# A minibinder against a Moraxella DNA methylase domain protein

The target is a DNA methylase adenine-specific domain-containing protein from Moraxella, possibly just one domain of it.

Target sequence: MYNFIKTLTDSKDKTELKTKEFAEVTTPLWLVQKQLDLIPPDERLNLNSKVLDPCTGDGRYLMMYLMNRLTVIKCPNDLYQAISTLHGIELQAVNVARARHNLYLCTKFIAQSKGLAVDFDKVKKILAKNIHQGSFIKKDKK

Starting binder sequence: MDPFDKFIKILKEEGFSKEKLYKKVKKLYKKYPKEFTEDKALKLLLLLALMPEKEAEKEFEKFEKEIEKESK

A model of the two together, with the target as the first chain:
């Protein structure tokens, strides 16, 4: 049972009009898949290609990107490389935690599926470094 | 064992029990194997497993409609 960050977010002053606007910002899974299909395979499957998701949310774009690389992940170091190139920025701390956890679960499924002896403390450290709270459009202060 | 069924077994062992929805994904995968490949189906399974159930149902319905459009 997965409890509800969405419920908390939606229980605020949401109207159907505002809900429609937020739904259009939240990319549905079929559109995420279409966006990934537009990336050339030699870039999409390259474990050295860096990815930034400026609005990570629940991590769905980064999760699909990671799963897209499944066929080229053959050893634990491939998995560490794959997640080390994934970066996410998310405004709400609750969503940062959700995205980190979801990506951690993705790595666990990949490791089990391929029989890889993965160091999950290392995975947690990479995700904590790469998925962080912040604003993509935040003006810098030196 | 079918790789799809192996993945569903792992999801259940990890406590992600949306069995009716997983069966729907499997049926869609078998019905449209050209448009909805094994790789896409495994990605969809995992993303749906990690969502709240009502959201997962809505996302599957959208995905199903798009696959059906592509099959025509």
């Amino acid at each position: 049972m997965y409890n509800f960050i969405k419920t908390l977010t939606d229980s605020k002053d949401k109207t159907e009009l505002k809900t429609k606007e937020f739904a259009e910002v939240t990319t549905p899974l079929w559109l995420v898949q279409k966006q990934l299909d537009l990336i050339p395979p030699d870039e999409r499957l390259n474990l050295n290609s860096k990815v930034l998701d400026p609005c990570t949310g629940d991590g769905r774009y980064l999760m699909m990107y990671l799963m897209n690389r499944l066929t080229v992940i053959k050893c634990p170091n491939d998995l560490y490389q794959a997640i080390s190139t994934l970066h996410g920025i998310e405004l709400q701390a609750v969503n940062v935690a959700r995205a980190r956890h979801n990506l951690y679960l993705c790595t666990k499924f990949i490791a089990q599926s391929k029989g890889l002896a993965v160091d999950f403390d290392k995975v947690k450290k990479i995700l904590a470094k790469n998925i962080h709270q912040g604003s993509f459009i935040k003006k810098d202060k030196k | 064992m079918d790789p799809f069924d192996k993945f569903i077994k792992i999801l259940k062992e990890e406590g992600f029990s949306k069995e009716k929805l997983y069966k729907k994904v499997k049926k869609l995968y078998k019905k449209y194997p050209k448009e909805f490949t094994e790789d896409k189906a495994l990605k969809l399974l995992l993303l749906l497993a990690l969502m709240p159930e009502k959201e997962a149902e809505k996302e599957f319905e959208k995905f199903e409609k798009e696959i059906e459009k592509e099959s025509k």

All structures and outcomes here are computed predictions, with no lab measurement behind them.

## Binder helices 3 and 4

Trial 1 makes the change F63->Y, and the predicted outcome is a large improvement in engagement of the target. The starting design cannot be placed reliably, so F63 has no known contacts. The variant settles into a defined position, with Y63 of binder helix 4 lying against target L29 and W30. Tyrosine keeps an aromatic ring for these nonpolar neighbours and adds a hydroxyl, which may suit a partly exposed site, although the contacts do not explain so large an effect. This design becomes the parent.

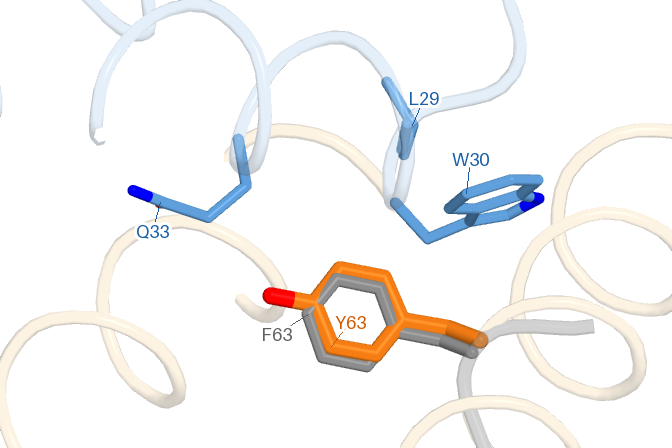
F63->Y beside target L29, W30 and Q33, with the old side chain in gray, the new one in orange and target residues in blue. The close-ups each come from a single predicted structure, whose polar contacts are dashed; the description keeps to bonds found in a majority of the models.

Trial 2 tests K40->H, which is predicted to be strongly affinity-reducing. In the parent, K40 of helix 3 rests against target Q33 and forms a salt bridge with target D37. With H40, the binder no longer has a dependable placement. Histidine is shorter than lysine and mostly uncharged at neutral pH, so it probably cannot maintain the pairing with the aspartate. K40 stays.

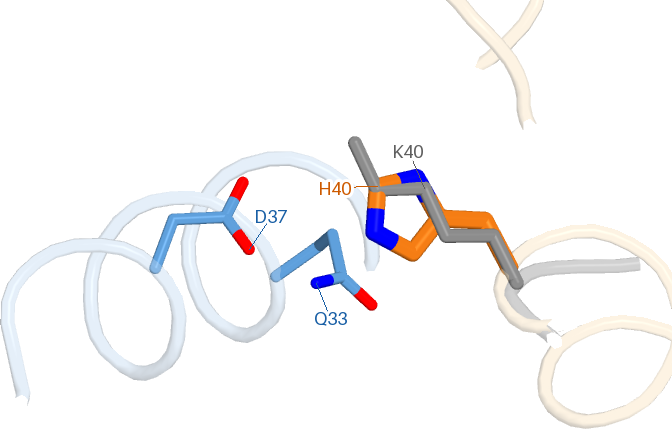
K40->H with target Q33 and D37.

Trial 3 incorporates D39->E + E66->D, a pair expected to reduce affinity sharply. Binder D39 only grazes target M67, while binder E66 lies against target W30, and the variant's position on the target is uncertain. Both changes preserve charge, lengthening one side chain and shortening the other by a methylene. Crowding at 39 or reduced reach at 66 could be responsible, but the trial cannot separate them. Neither is kept.

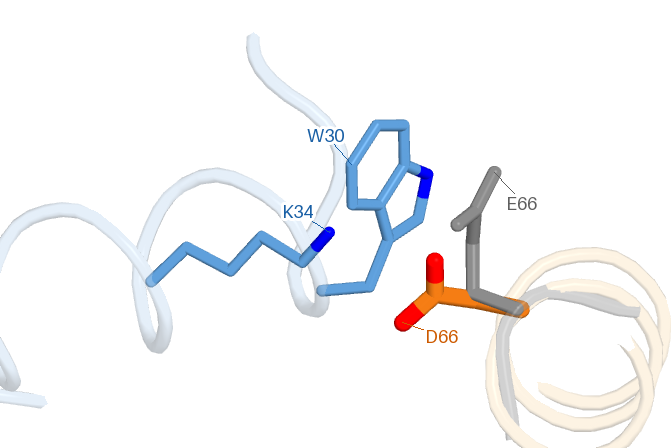
E66->D with target W30 and K34.

In trial 4, with L46->A, predicted binding deteriorates greatly relative to the parent. L46 of helix 3 touches a hydrophobic patch made of target M67, C106 and F109, and the alanine variant yields no trustworthy complex. A methyl group covers much less of that patch than leucine does. The missing packing may matter in this particular parent, though one result does not establish a general size requirement. The change is set aside.

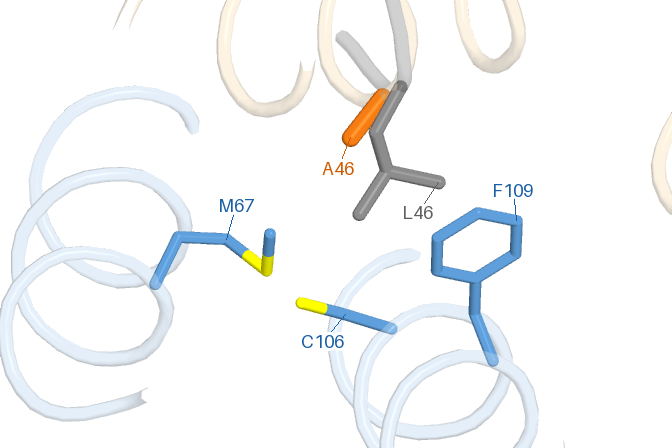
L46->A, overlaid on the parent's pose, with target M67, C106 and F109.

## Around target M67 and W30

In trial 5, the K43->A variant is predicted to perform better against the target than the parent. Binder K43 makes a hydrogen bond to target Q33 and leans on target M67 and N68, whereas A43 keeps only the M67 contact. Elsewhere, binder K6 gains a hydrogen bond to the backbone of target S113, and binder M51 leaves target L29. Replacing a long, charged side chain beside the methionine plausibly lets helix 3 sit more comfortably, outweighing the lost hydrogen bond. A43 is carried forward.

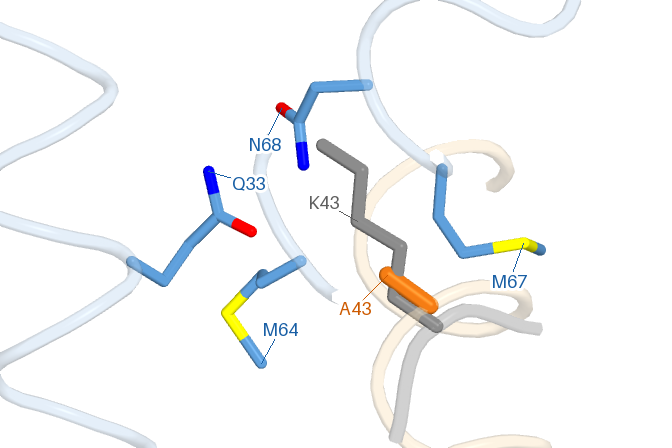
K43->A with target Q33, M64, M67 and N68.

Trial 6 introduces E66->K, and with it the binder's modelled grip on the target holds about steady. K66 lies against target W30 just as E66 does. Around target L29, binder L48 and M51 come into contact while binder L44 drops away. Since reversing the charge makes little difference, the tryptophan contact probably relies on the aliphatic stem that glutamate and lysine share. The parent keeps E66.

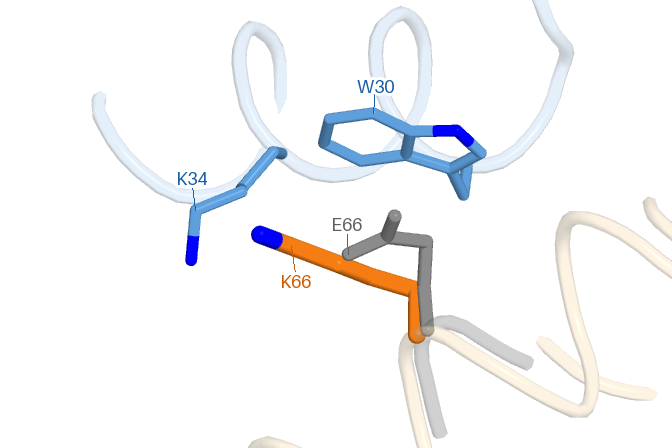
E66->K with target W30 and K34.

For trial 7, A43->R + L46->R, the computed outcome is a large loss of engagement. Both binder positions touch target M67 in the parent, and L46 also reaches target C106 and F109. The double arginine variant has no credible docked arrangement. Bulky, charged groups are probably costly to bury on this nonpolar surface, which agrees with alanine being favored over lysine at 43. Neither arginine can be blamed individually, and both are dropped.

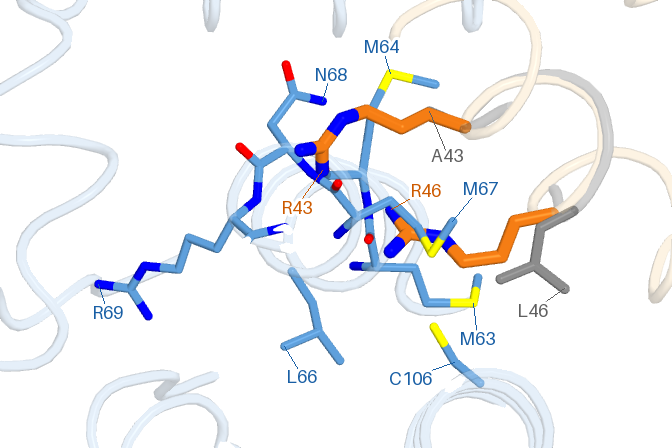
A43->R + L46->R, overlaid on the parent's pose, with target residues including M63, M64, M67, N68 and C106.

## Binder loops, helix 1 and the neighbouring helices

Trial 8 tests P52->E, which comes out as affinity-neutral in the prediction. P52 sits in the binder loop after helix 3 and just brushes target R98, while E52 makes no persistent contact with the target. Binder L50 picks up target N102, and binder M51 returns to target L29. A glutamate could in principle pair with the arginine, but no stable salt bridge appears, suggesting that this position is peripheral. P52 remains.

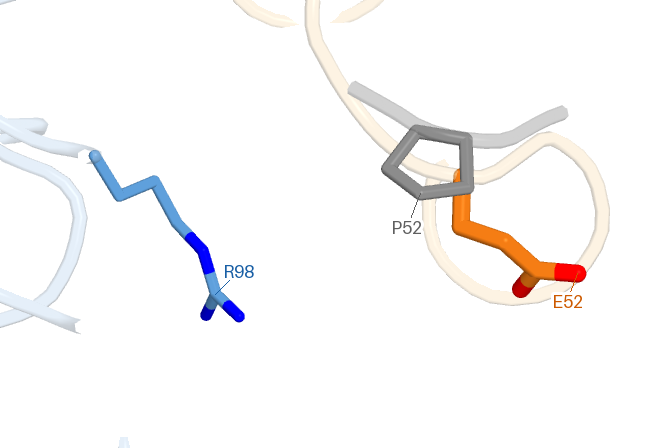
P52->E with target R98.

Trial 9 incorporates E14->G + E59->V, which is predicted to cut affinity severely. E14 of binder helix 1 forms a hydrogen bond with target Q112. E59 of helix 4 rests on target L29, accepts a hydrogen bond from its backbone and forms a salt bridge with target R60. The variant cannot be positioned with confidence. Valine cannot supply those polar interactions, and glycine both removes a side chain and tends to destabilize helices. Either change could cause the loss, and neither is retained.

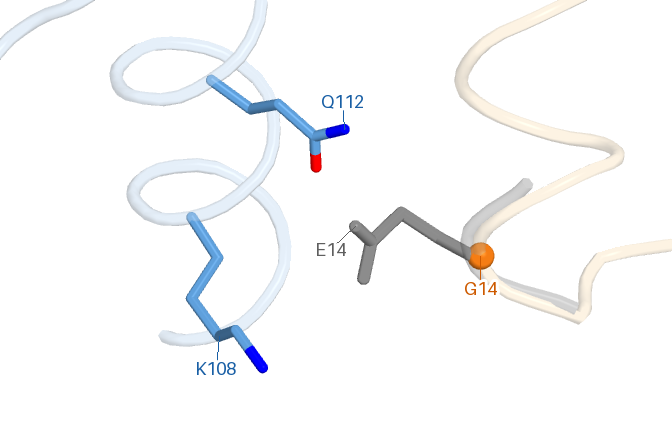
E14->G, overlaid on the parent's pose, with target K108 and Q112.

In trial 10, with L11->V, predicted binding persists essentially unchanged. Leucine and valine at this helix 1 position both touch target F109, and binder L50 gains a contact with target N102. The smaller hydrophobic side chain still reaches the ring, so the exact shape here seems to matter little. The parent keeps L11.

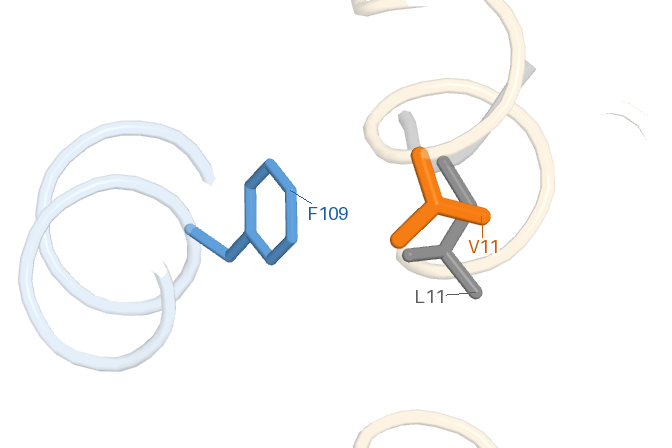
L11->V with target F109.

In trial 11, the L46->A + K62->E variant is computed to outperform the parent. Binder A46 keeps the contact with target M67 but gives up target C106 and F109. Position 62 of helix 4 only skims target P28 and W30, whether it is lysine or glutamate. Meanwhile, binder L50 gains target N102 and F109, and binder E14 comes up against target K108.

The same L46->A is heavily penalized in trial 4, but here it has A43 and E62 for company. One reading is that the binder now seats slightly differently, with L50 taking over some of the F109 packing. The more negative charge might also help, although E62 gains no partner. Neither change can be credited alone, and both enter the parent.

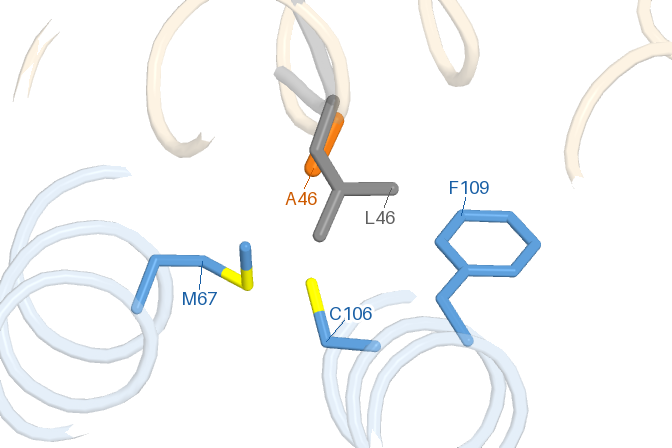
L46->A with target M67, C106 and F109.

## Around target F109 and L29

Trial 12 introduces E14->Y + Y63->R, and the binder's hold on the target is expected to loosen greatly. In the parent, E14 lies along target K108, F109 and Q112, with a salt bridge to the lysine and a hydrogen bond to the glutamine. Binder Y63 covers target L29, W30 and Q33. The variant has no reliable bound position. Losing the ring at 63 is a plausible cause given trial 1, but a bulky tyrosine at 14 may also fit poorly. Both changes are discarded.

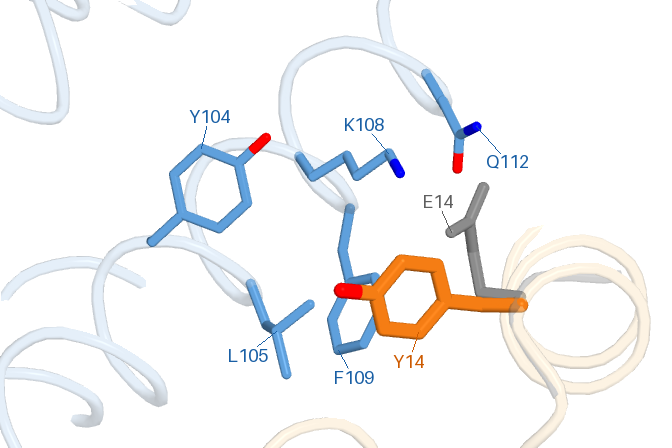
E14->Y, overlaid on the parent's pose, with target Y104, L105, K108, F109 and Q112.

For trial 13, F16->L, the predicted outcome is no appreciable change in engagement. This binder loop position touches target F109 with either side chain, so nonpolar contact appears sufficient without an aromatic ring. Binder E14 loses its hydrogen bond and packing with target Q112 at no evident cost, suggesting that this interaction is dispensable. F16 stays.

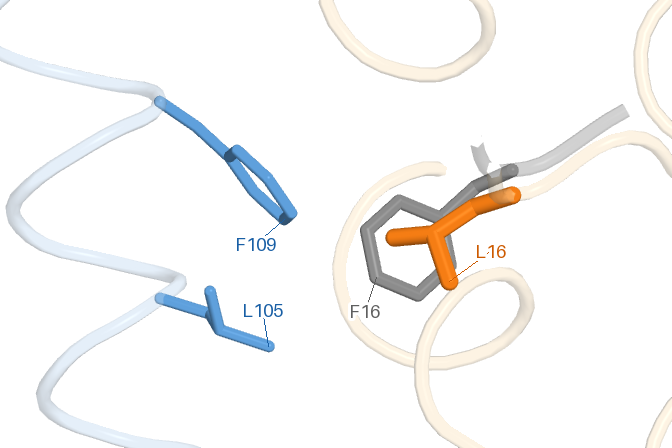
F16->L with target L105 and F109.

Trial 14 tests E14->Q, also predicted to be affinity-neutral. Binder Q14 gives up the salt bridge to target K108 but forms a hydrogen bond with its backbone, while still touching target F109 and bonding to target Q112. Binder E13 gains a hydrogen bond to Q112 and binder A46 reaches F109, as binder K6 and I10 lose packing with target S113 and F109, respectively. A polar side chain of this length seems to serve with or without a charge. E14 is kept.

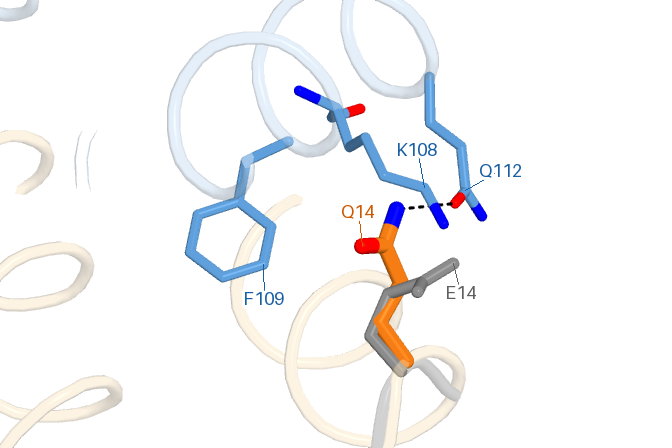
E14->Q with target K108, F109 and Q112.

Trial 15 incorporates M51->R, which is not expected to alter affinity much. In the loop after helix 3, M51 rests on target L29. R51 instead forms a salt bridge with target D58, but also approaches the positive charges of target R60 and R98. Binder E55 loses both its salt bridge with R60 and its unfavorable proximity to D58, and binder E59 loses its hydrogen bond to the L29 backbone. Gains and losses appear to cancel on this surface of mixed charge, and M51 remains.

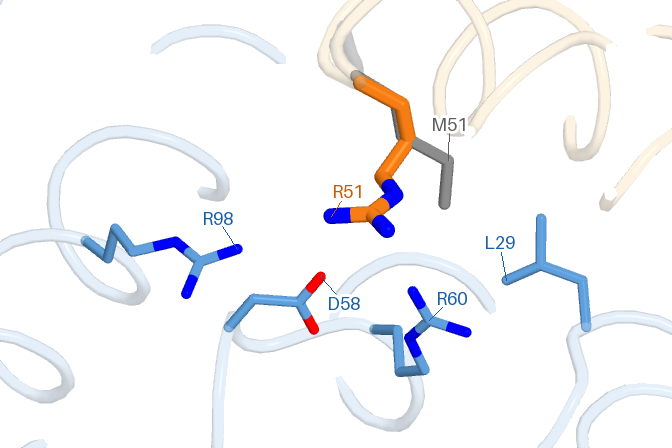
M51->R with target L29, D58, R60 and R98.

In trial 16, with I10->E, modelled binding deteriorates sharply. I10 of helix 1 fits against target F109, Q112 and S113, while E10 retains only the serine contact. The likely cost is the loss of hydrophobic cover for the phenylalanine, together with a carboxylate that has no charged partner. The parent keeps I10.

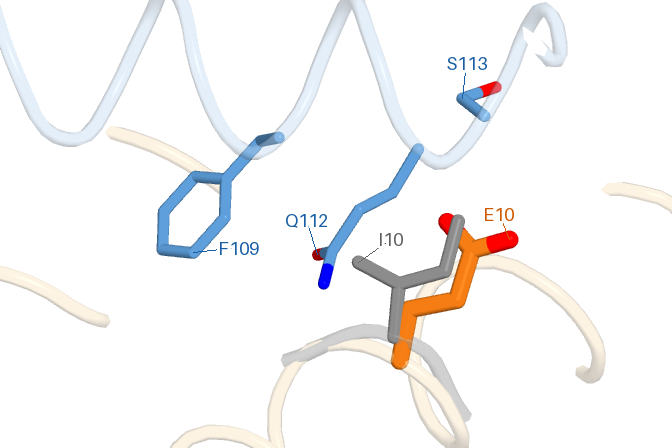
I10->E with target F109, Q112 and S113.

In trial 17, the A46->M variant is predicted to perform on par with the parent. Binder M46 extends beyond target M67 to C106 and F109, as leucine does in earlier designs, and binder F7 gains target L70 and I110. In exchange, binder L50 leaves F109, and binder E14 loses packing with target K108 and Q112. Positions 46 and 50 seem to trade off in covering F109, so extra bulk brings no net gain. A46 stays.

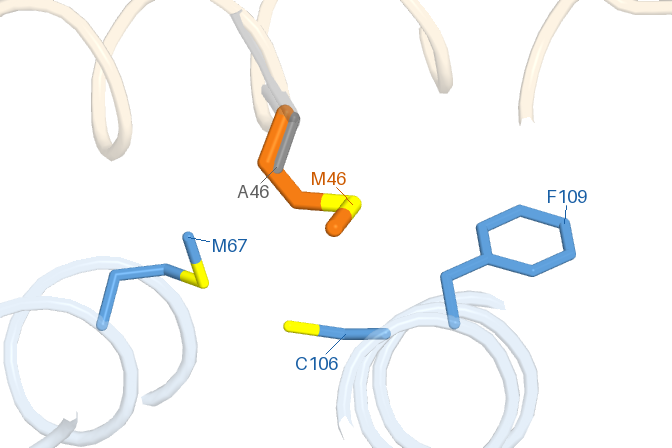
A46->M with target M67, C106 and F109.

## The whole interface

The best design overall is the one from trial 11, carrying K43->A + L46->A + K62->E + F63->Y. It is predicted to bind far better than the starting design, and its modelled interface is confident.

Final binder sequence: MDPFDKFIKILKEEGFSKEKLYKKVKKLYKKYPKEFTEDKALALLALLALMPEKEAEKEFEEYEKEIEKESK

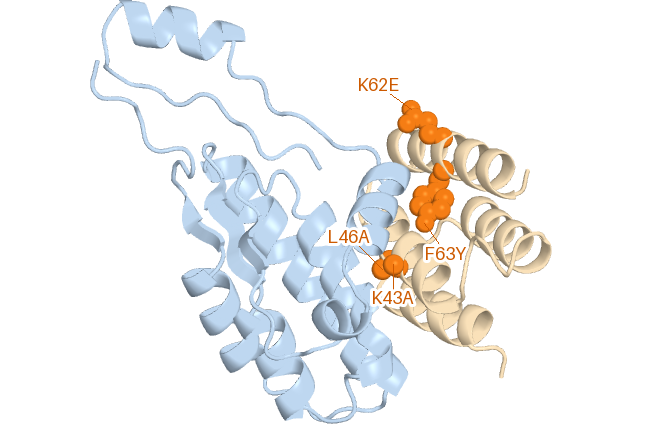
The final complex, with the target in pale blue, the binder in pale orange and side chains that differ from the start as orange spheres.

The predictions favor nonpolar cover across target L29, W30, M67 and F109. At the L29 and W30 end, binder position 63 does best with tyrosine. Binder L44, L47 and M51 also surround L29, and L47 extends to target R60, M63 and M64, though L44 and L47 are never varied. At target F109, the cover comes from binder F7, I10, L11, F16 and L50. Position 10 favors isoleucine over a charged glutamate, while 11 and 16 tolerate smaller hydrophobic residues. Facing target M67, alanine is favored at binder position 43. Position 46 accepts alanine or methionine alongside A43 and E62, but alanine fares poorly in the earlier background.

Around this core, the predictions favor keeping binder K40 for target D37, and glutamate or glutamine at 14 for target K108 and Q112. Binder E55 and E59 pair with target R60, and binder E70 with target K34, though their individual contributions are not isolated. Binder positions 51, 52 and 66 tolerate the charge changes tried. The main things to avoid are histidine at 40, an acid at 10 and paired arginines at 43 and 46, with caution also warranted for the combined changes at 39 and 66, 14 and 59, and 14 and 63.